Designing a minibinder against a GFA family protein from Myxococcia

This site mixes two kinds of chemistry. Leucines, valines, prolines and phenylalanines offer greasy surface to cover, but they lie among arginines and aspartates, which are costly to strip of water unless they find a polar partner. A binder has to accommodate both within a short distance.

The target is a GFA family protein from Myxococcia, possibly just one domain of it: MVTGSCLCGGVAFEIDGRLSPIQYCHATRCRKATGSAFAAELVALASAFRWTRGETLVTTYEAPMLREPPIYRHSFCRVCGSSLPVALDGTDFVVLHAGALDGELETRPFRHIFVAQRAPWHTITDDMPQFEEHDAADKRLSRKRQR

The starting design is a 77-residue minibinder with three helices: MKLDFEKYEDVKELLEKFKKKVEEVEKRGEKPNSKEFEKLMDIADEIKEKIKDLDEEVRKEIIRYLDNEIFSLIYIV

Here is the predicted structure of the unmutated complex.
Amino acid sequence: MVTGSCLCGGVAFEIDGRLSPIQYCHATRCRKATGSAFAAELVALASAFRWTRGETLVTTYEAPMLREPPIYRHSFCRVCGSSLPVALDGTDFVVLHAGALDGELETRPFRHIFVAQRAPWHTITDDMPQFEEHDAADKRLSRKRQR
Amino acid sequence: MKLDFEKYEDVKELLEKFKKKVEEVEKRGEKPNSKEFEKLMDIADEIKEKIKDLDEEVRKEIIRYLDNEIFSLIYIV
Repeated sequence: MVTGSCLCGGVAFEIDGRLSPIQYCHATRCRKATGSAFAAELVALASAFRWTRGETLVTTYEAPMLREPPIYRHSFCRVCGSSLPVALDGTDFVVLHAGALDGELETRPFRHIFVAQRAPWHTITDDMPQFEEHDAADKRLSRKRQR
Repeated sequence: MKLDFEKYEDVKELLEKFKKKVEEVEKRGEKPNSKEFEKLMDIADEIKEKIKDLDEEVRKEIIRYLDNEIFSLIYIV
């Protein structure tokens, strides 16, 4: 079981289950939502997730669609602005930014996505795979086209 | 991301089982549900256990393949 919280401590949560690996998303919306060079994001099953404090402080912003669903959603503490987990709409998953988690994680970063939108002041220096956009979309489209 | 299963004889059957499950989820046309996710993770964990004594670069290649296939089914932004 892992725990997480916002900067002010008004919101807390638990995840009692598996965490996905961490991916680094360089999309402009991810950078703006976090204020970082990229979002370090991961998922857990919604059935493994619960708020333990301050759920009423959680505020969600829904960004306009840029291409196709799902709609990008970003949750945060309305007191301190810290990013918080949000349901990935229409699925069994919550998505969160790794920075909200307390303590040690067994999962690690494994790839970069949307590097075409990478911040111009940021250089990627690791050897993880890099995808110009979203690998899932490219892979699925490639498979259909190659039929 | 490609992985040559023939190079990894000890886990080839588990890799084939994993790939088959990925393909089943892809055919359904939606993101994995909780049962599908848990099954994929179970197979991946079994593979990770079987390769734990292999060279670090070999383990890294296999684990990156598994992680990428699972996350490609979920694909978040």

The binder meets the target mainly through its second helix, its third helix and its C-terminal tail. All structures and binding outcomes here come from computation, not measurement. Each mutant is made from, and compared with, the working design, meaning the best one so far, which changes only when a mutant beats it. Swaps always refer to binder residues.

Q: S72, on the third helix, hydrogen-bonds to the target's R111 and D135. What does S72→L do?

A: The mutant is predicted to bind more weakly. Leucine touches the target's D138 but makes neither hydrogen bond. The likely cost is placing hydrocarbon among charged groups while offering them nothing in return.

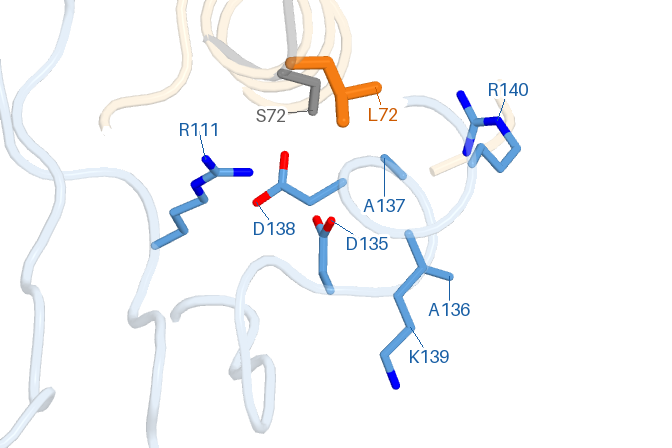
S72→L near the target's R111, D135 and D138, with the old side chain in gray, the new one in orange and target residues in blue. Only one of the repeated predictions is pictured each time, with dashes for its possible hydrogen bonds; a bond that most other predictions lack is treated as absent in the text.

Q: On the second helix, E38 forms a salt bridge with the target's R18 and rests against its L45. How does E38→D fare?

A: Predicted affinity is about the same, so E38 stays. Aspartate gives up the L45 contact but keeps the salt bridge and adds a backbone hydrogen bond with R18. Either acid seems able to serve this arginine.

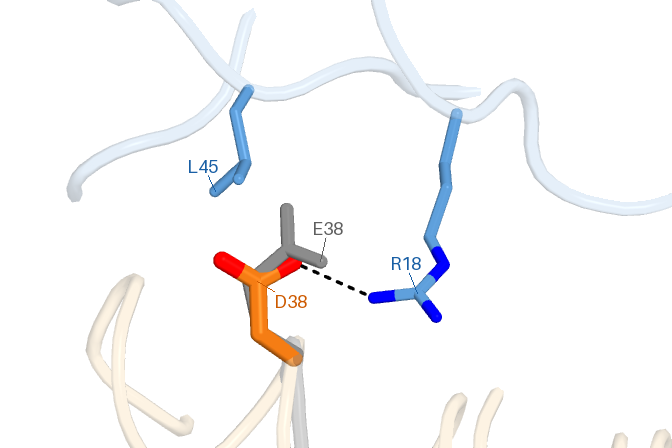
E38→D with the target's R18 and L45.

Q: On the third helix, R64 pairs with the target's D127 by salt bridge and hydrogen bond and touches its M128 and P129, while F71 covers the target's S20, P21, Q23 and F110. What about R64→W + F71→M?

A: The pair is predicted to boost binding, and this mutant becomes the working design. W64 lies against the target's F110, P129 and F131 and hydrogen-bonds to the F110 backbone, while M71 keeps the neighbors that phenylalanine had. The binder's R64 and K60 salt bridges to D127 both disappear. Covering nonpolar rings may be worth more than those ion pairs, but neither swap can be credited separately.

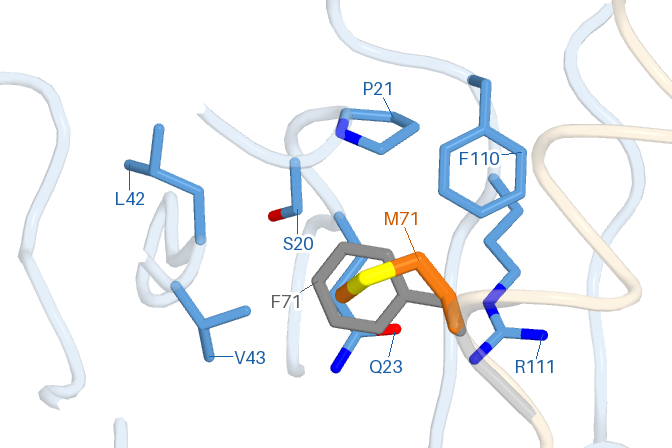
F71→M among the target's S20, P21, Q23 and F110.

Q: In the tail, I76 nestles against the target's E41, V43, L88 and V95. What follows from I76→G?

A: Predicted affinity decreases. Glycine makes no lasting contact, and the binder shifts on the target, bringing its own Y75 against the target's Q23 and V43. Isoleucine probably anchors the tail in a largely hydrophobic patch, whereas glycine leaves that space unfilled and loosens the backbone.

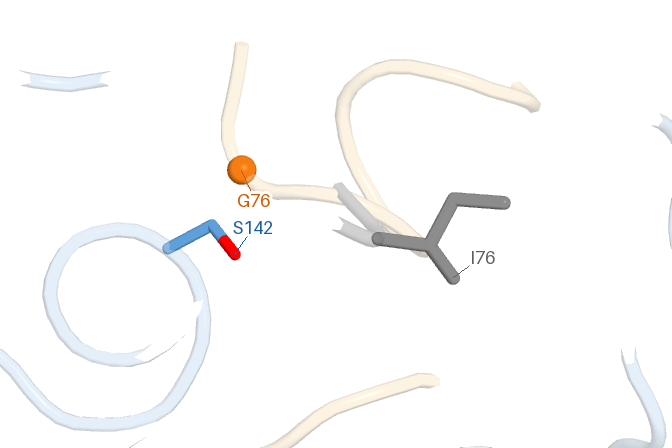
I76→G near the target's S142, with the old binder laid onto the new pose.

Q: D67, on the third helix, sits against the target's P21 and F110. What is the effect of D67→S?

A: This mutant is expected to be a stronger binder and takes over as the working design. Serine touches the same residues, so the benefit plausibly comes from removing a charge from a nonpolar spot. Other contacts rearrange too: the binder's E26 gains a salt bridge with the target's R140 and its M1 reaches the target's P129, while W64 loses its hydrogen bond and its contact with F131.

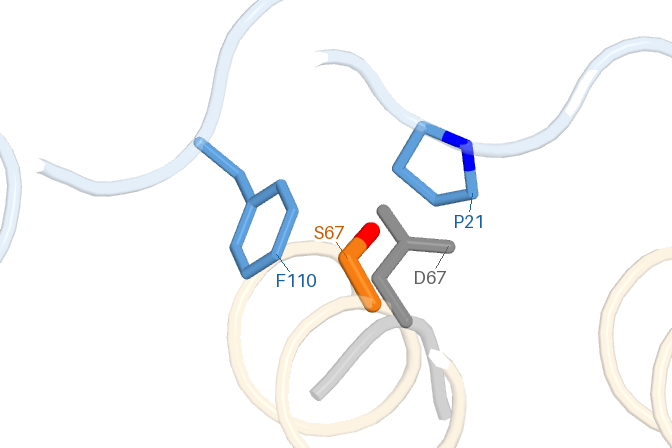
D67→S beside the target's P21 and F110.

Q: S72 now hydrogen-bonds to the target's R111 and touches its R140. How does S72→N compare?

A: Predicted binding hardly moves, and serine is kept. Asparagine hydrogen-bonds to both R111 and D135 on the target, while the binder's E26 loses hold of R140. An amide appears to suit these charged surroundings as well as a hydroxyl does.

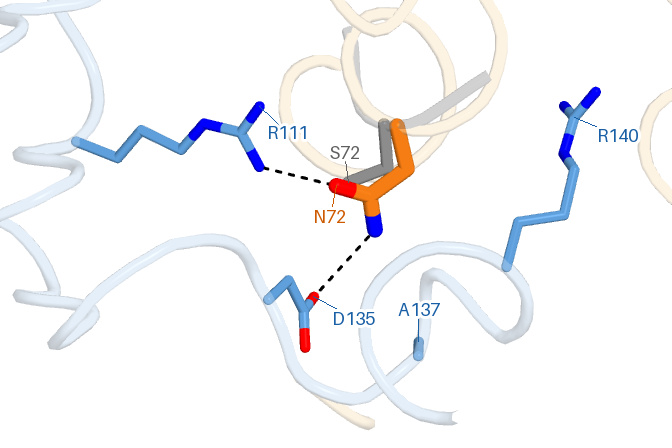
S72→N with the target's R111, D135 and R140.

Q: The last residue, V77, leans on the target's R29 and F114. What happens with V77→Q?

A: No real change in affinity is predicted, so V77 remains. Glutamine touches the target's C25 and F114 and hydrogen-bonds to its R29 and E41. Those new bonds may only repay the cost of taking the polar groups out of water.

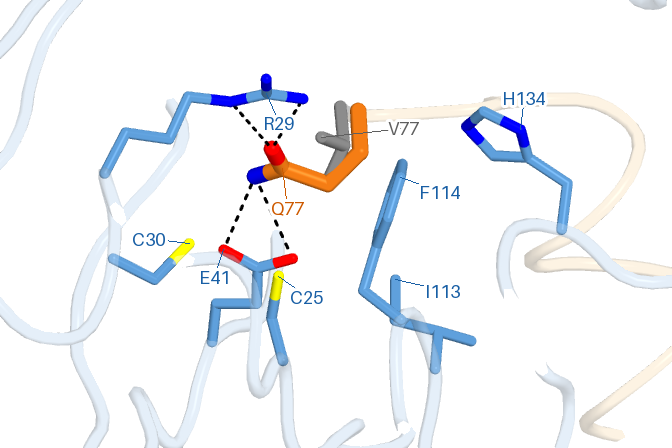
V77→Q among the target's C25, R29, E41 and F114.

Q: W64 now spans the target's F110, D127, M128 and P129. What does W64→Y bring?

A: The mutant is predicted to bind about as tightly, leaving tryptophan in place. Tyrosine still covers the target's F110, M128 and P129, though not D127. This suggests that a broad aromatic face serves here, whichever ring supplies it.

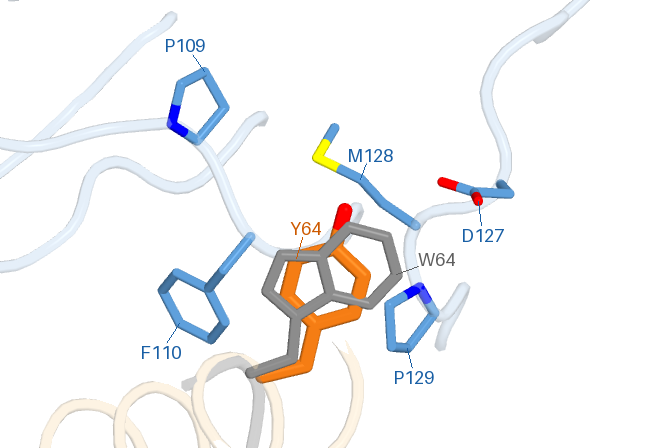
W64→Y against the target's F110, M128 and P129.

Q: R28, on the first helix, has no regular target contact, and K31, in the following loop, touches the target's L88 and T91. How does R28→K + K31→P turn out?

A: Predicted affinity holds level, and neither swap is adopted. K28 stays clear of the target, and P31 keeps the T91 contact but loses L88. The positive charge at position 31 looks dispensable, at least in this pairing.

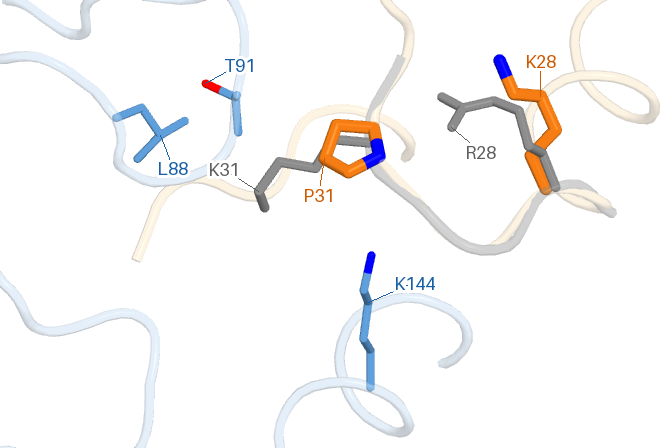
R28→K + K31→P with the target's L88, T91 and K144.

Q: K31 touches the target's L88 and T91, and F37, on the second helix, lies against its S20, L45 and F93. What about K31→L + F37→R?

A: Predicted affinity decreases sharply. The modelled binder finds no reliable placement, so there are no new contacts to interpret. Driving a charged arginine into the greasy patch at the target's L45 and F93 is the likelier culprit, although the leucine may contribute.

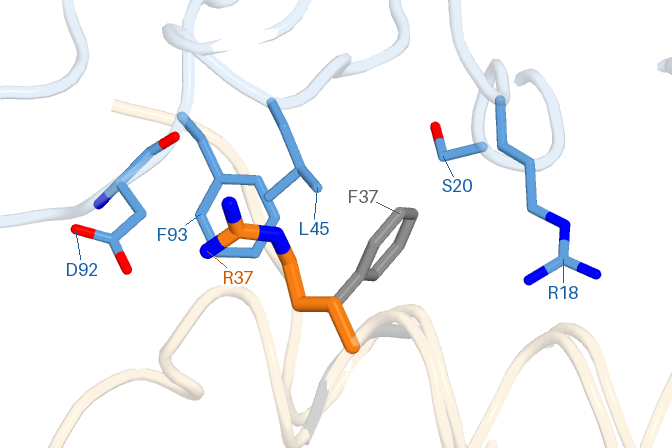
F37→R near the target's S20, L45 and F93, with the mutant laid onto the earlier design's pose.

Q: K39 is on the second helix and has no lasting contact with the target. What comes of K39→R?

A: Binding is predicted to be essentially unchanged, and K39 stays. Arginine does not engage the target either, so this probably just trades one exposed positive charge for another.

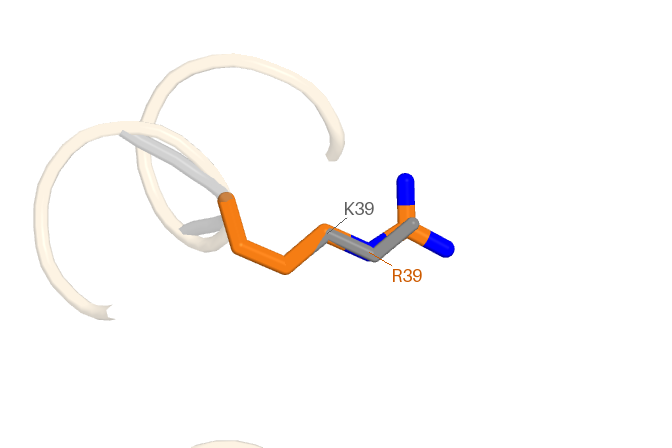
K39→R, with no target residue close enough to be drawn.

Q: W64 covers the target's F110, D127, M128 and P129, and S67 meets its P21 and F110. What is the result of W64→I + S67→L?

A: Together they are predicted to diminish binding. I64 reaches only the target's P129, while L67 has the same partners as serine. Lost aromatic coverage would fit the tolerance for tyrosine at position 64, but leucine could also crowd position 67, and this mutant cannot separate the two.

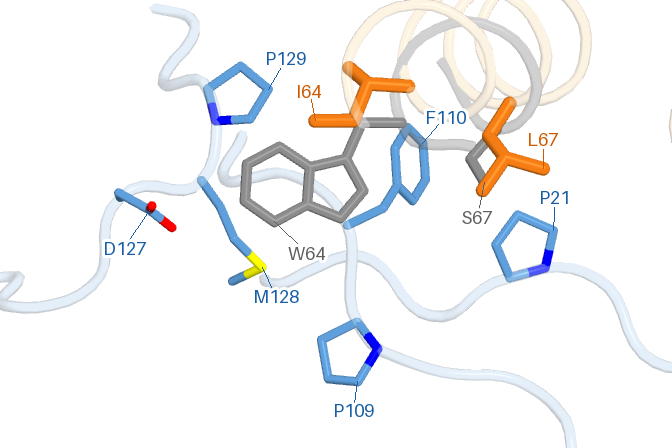
W64→I + S67→L with the target's P21, F110, M128 and P129.

Q: E49, on the second helix, makes no consistent contact with the target. Where does E49→S lead?

A: The mutant is expected to be an equally good binder, and E49 is retained. Serine also stays off the target, so this charge seems to matter little to the interface.

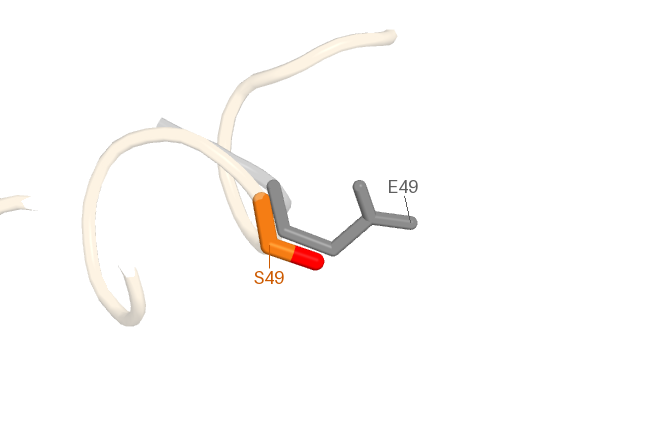
E49→S, with no target residue near enough to appear.

Q: On the first helix, E26 touches the target's R140 and forms a salt bridge with it. How does E26→D do?

A: Predicted affinity stays much the same, so the working design keeps E26. The shorter acid pairs with the target's R143 instead. With several basic residues along this stretch of the target, one partner can apparently substitute for another.

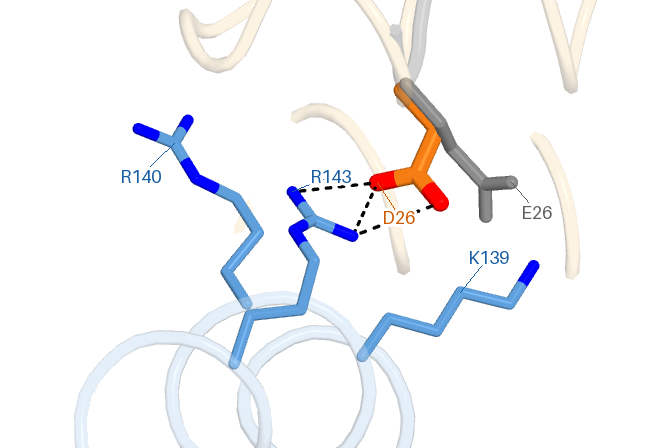
E26→D near the target's K139, R140 and R143.

Q: N68, on the third helix, touches the target's F110 and hydrogen-bonds to its R111 and D135. What does N68→L change?

A: This mutant is expected to be a weaker binder. Leucine contacts the target's F110 and F131 but cannot make the hydrogen bonds, and the binder's S72 loses its bond to R111 as well. The added hydrophobic contact probably fails to compensate for leaving those charged groups without their partners.

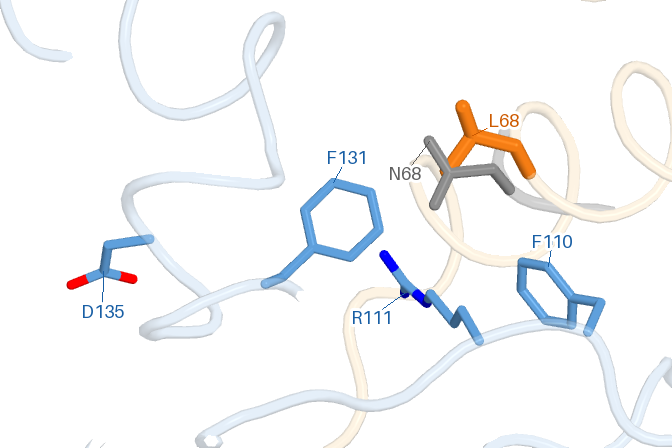
N68→L among the target's F110, R111, F131 and D135.

Q: Back at S72, with its hydrogen bond to the target's R111 and its contact with R140, what does S72→K do?

A: There is little difference in predicted binding, and serine stays. Lysine lies against the target's D135 without bonding to R111, and the binder's E26 again lets go of R140, so neither interaction looks essential. Serine, asparagine and lysine all fit here, whereas leucine lost ground in the starting design. The preference may simply be for a polar side chain.

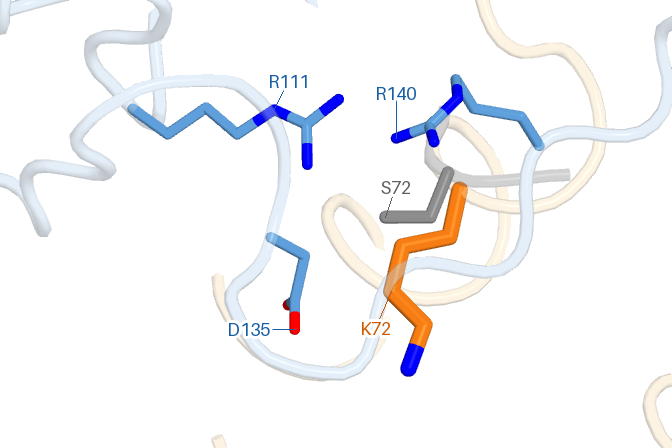
S72→K with the target's R111, D135 and R140.

Q: M41, on the second helix, lies along the target's R18. What is the outcome of M41→E?

A: The swap is predicted to diminish binding. The new glutamate touches R18 but forms no salt bridge with it, and the binder's E26 loses the target's R140. The binder's E38, D42 and D45 already surround R18, so another acid may add repulsion while removing methionine's nonpolar cover.

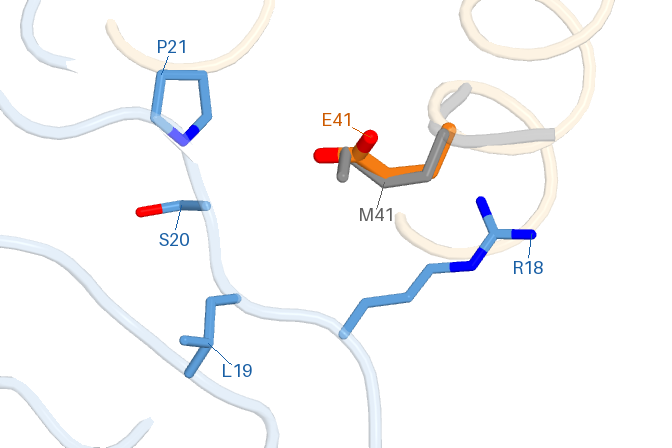
M41→E beside the target's R18, L19, S20 and P21.

Q: F37 lies against the target's S20, L45 and F93, and E38 binds its R18 and touches its L45. How does F37→L + E38→D fare?

A: The mutant is predicted to bind much more weakly. L37 only grazes the target's L45, D38 keeps the R18 salt bridge, and the binder's S34 loses its backbone hydrogen bond to the target's D92. Since E38→D alone was neutral in the starting design, suspicion falls mainly on F37→L. Leucine is hydrophobic but seems too small to replace the ring.

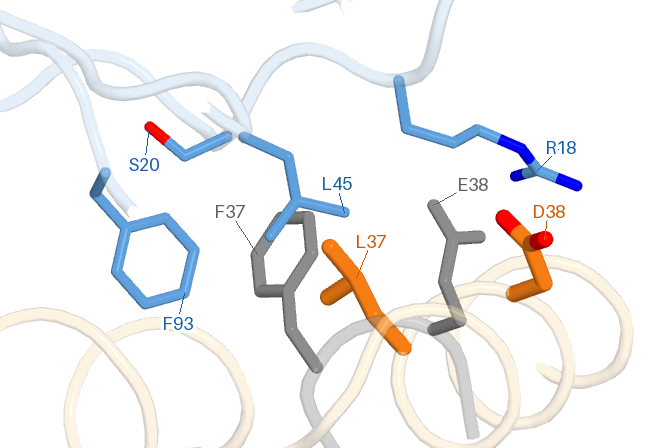
F37→L + E38→D with the target's R18, S20, L45 and F93.

Q: L73, on the third helix, only brushes the target's R140. What happens with L73→V?

A: Predicted affinity is roughly unchanged, and L73 is kept. Valine makes no regular target contact, suggesting that the original touch contributes little.

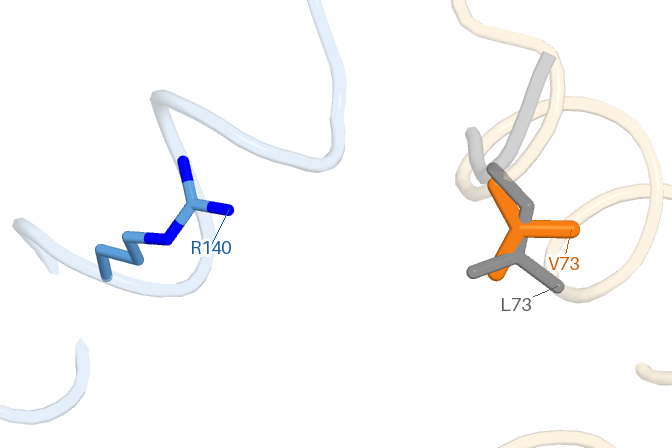
L73→V near the target's R140.

The best design overall carries R64→W + F71→M + D67→S, all on the third helix. It is predicted to bind far more tightly than the starting design, and its interface is modelled with confidence.

Its sequence is: MKLDFEKYEDVKELLEKFKKKVEEVEKRGEKPNSKEFEKLMDIADEIKEKIKDLDEEVRKEIIWYLSNEIMSLIYIV

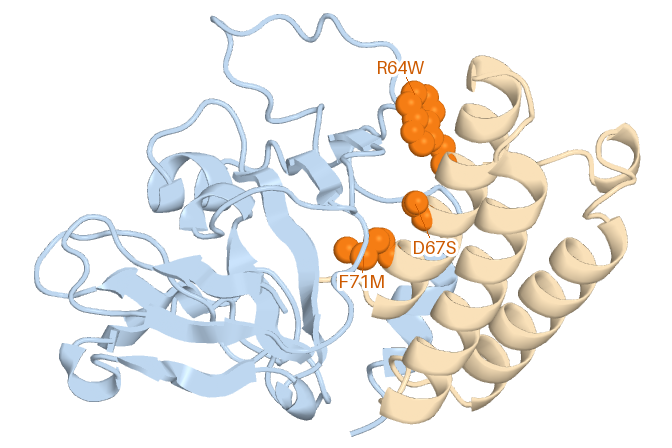
The final complex, with the target in pale blue, the binder in pale orange and the side chains that differ from the start as orange spheres.

So what does this target want? The predictions favor substantial hydrophobic side chains at binder positions 37 and 76: phenylalanine against the target's L45 and F93, and isoleucine against its V43 and V95. Both mutants that replace F37 suffer large predicted losses, though each carries a second swap. Around the target's F110, the favored arrangement is tryptophan or tyrosine at binder position 64 and a small, uncharged serine at 67. Methionine fits at 71, although its own contribution is unresolved.

The charged patches call for polar partners. The predictions favor asparagine at binder position 68, bonded to the target's R111 and D135, with a polar neighbor at 72. The target's R18 is served by the binder's acids at 38, 42 and 45, alongside methionine at 41. Binder positions 26, 28, 31, 39, 49, 73 and 77 tolerate the swaps tried, with no predicted gain.

The choices to avoid, by these predictions, are leucine at binder position 68 or 72, glycine at 76, aspartate at 67, glutamate at 41, isoleucine at 64 combined with leucine at 67, and probably a smaller or charged side chain at 37.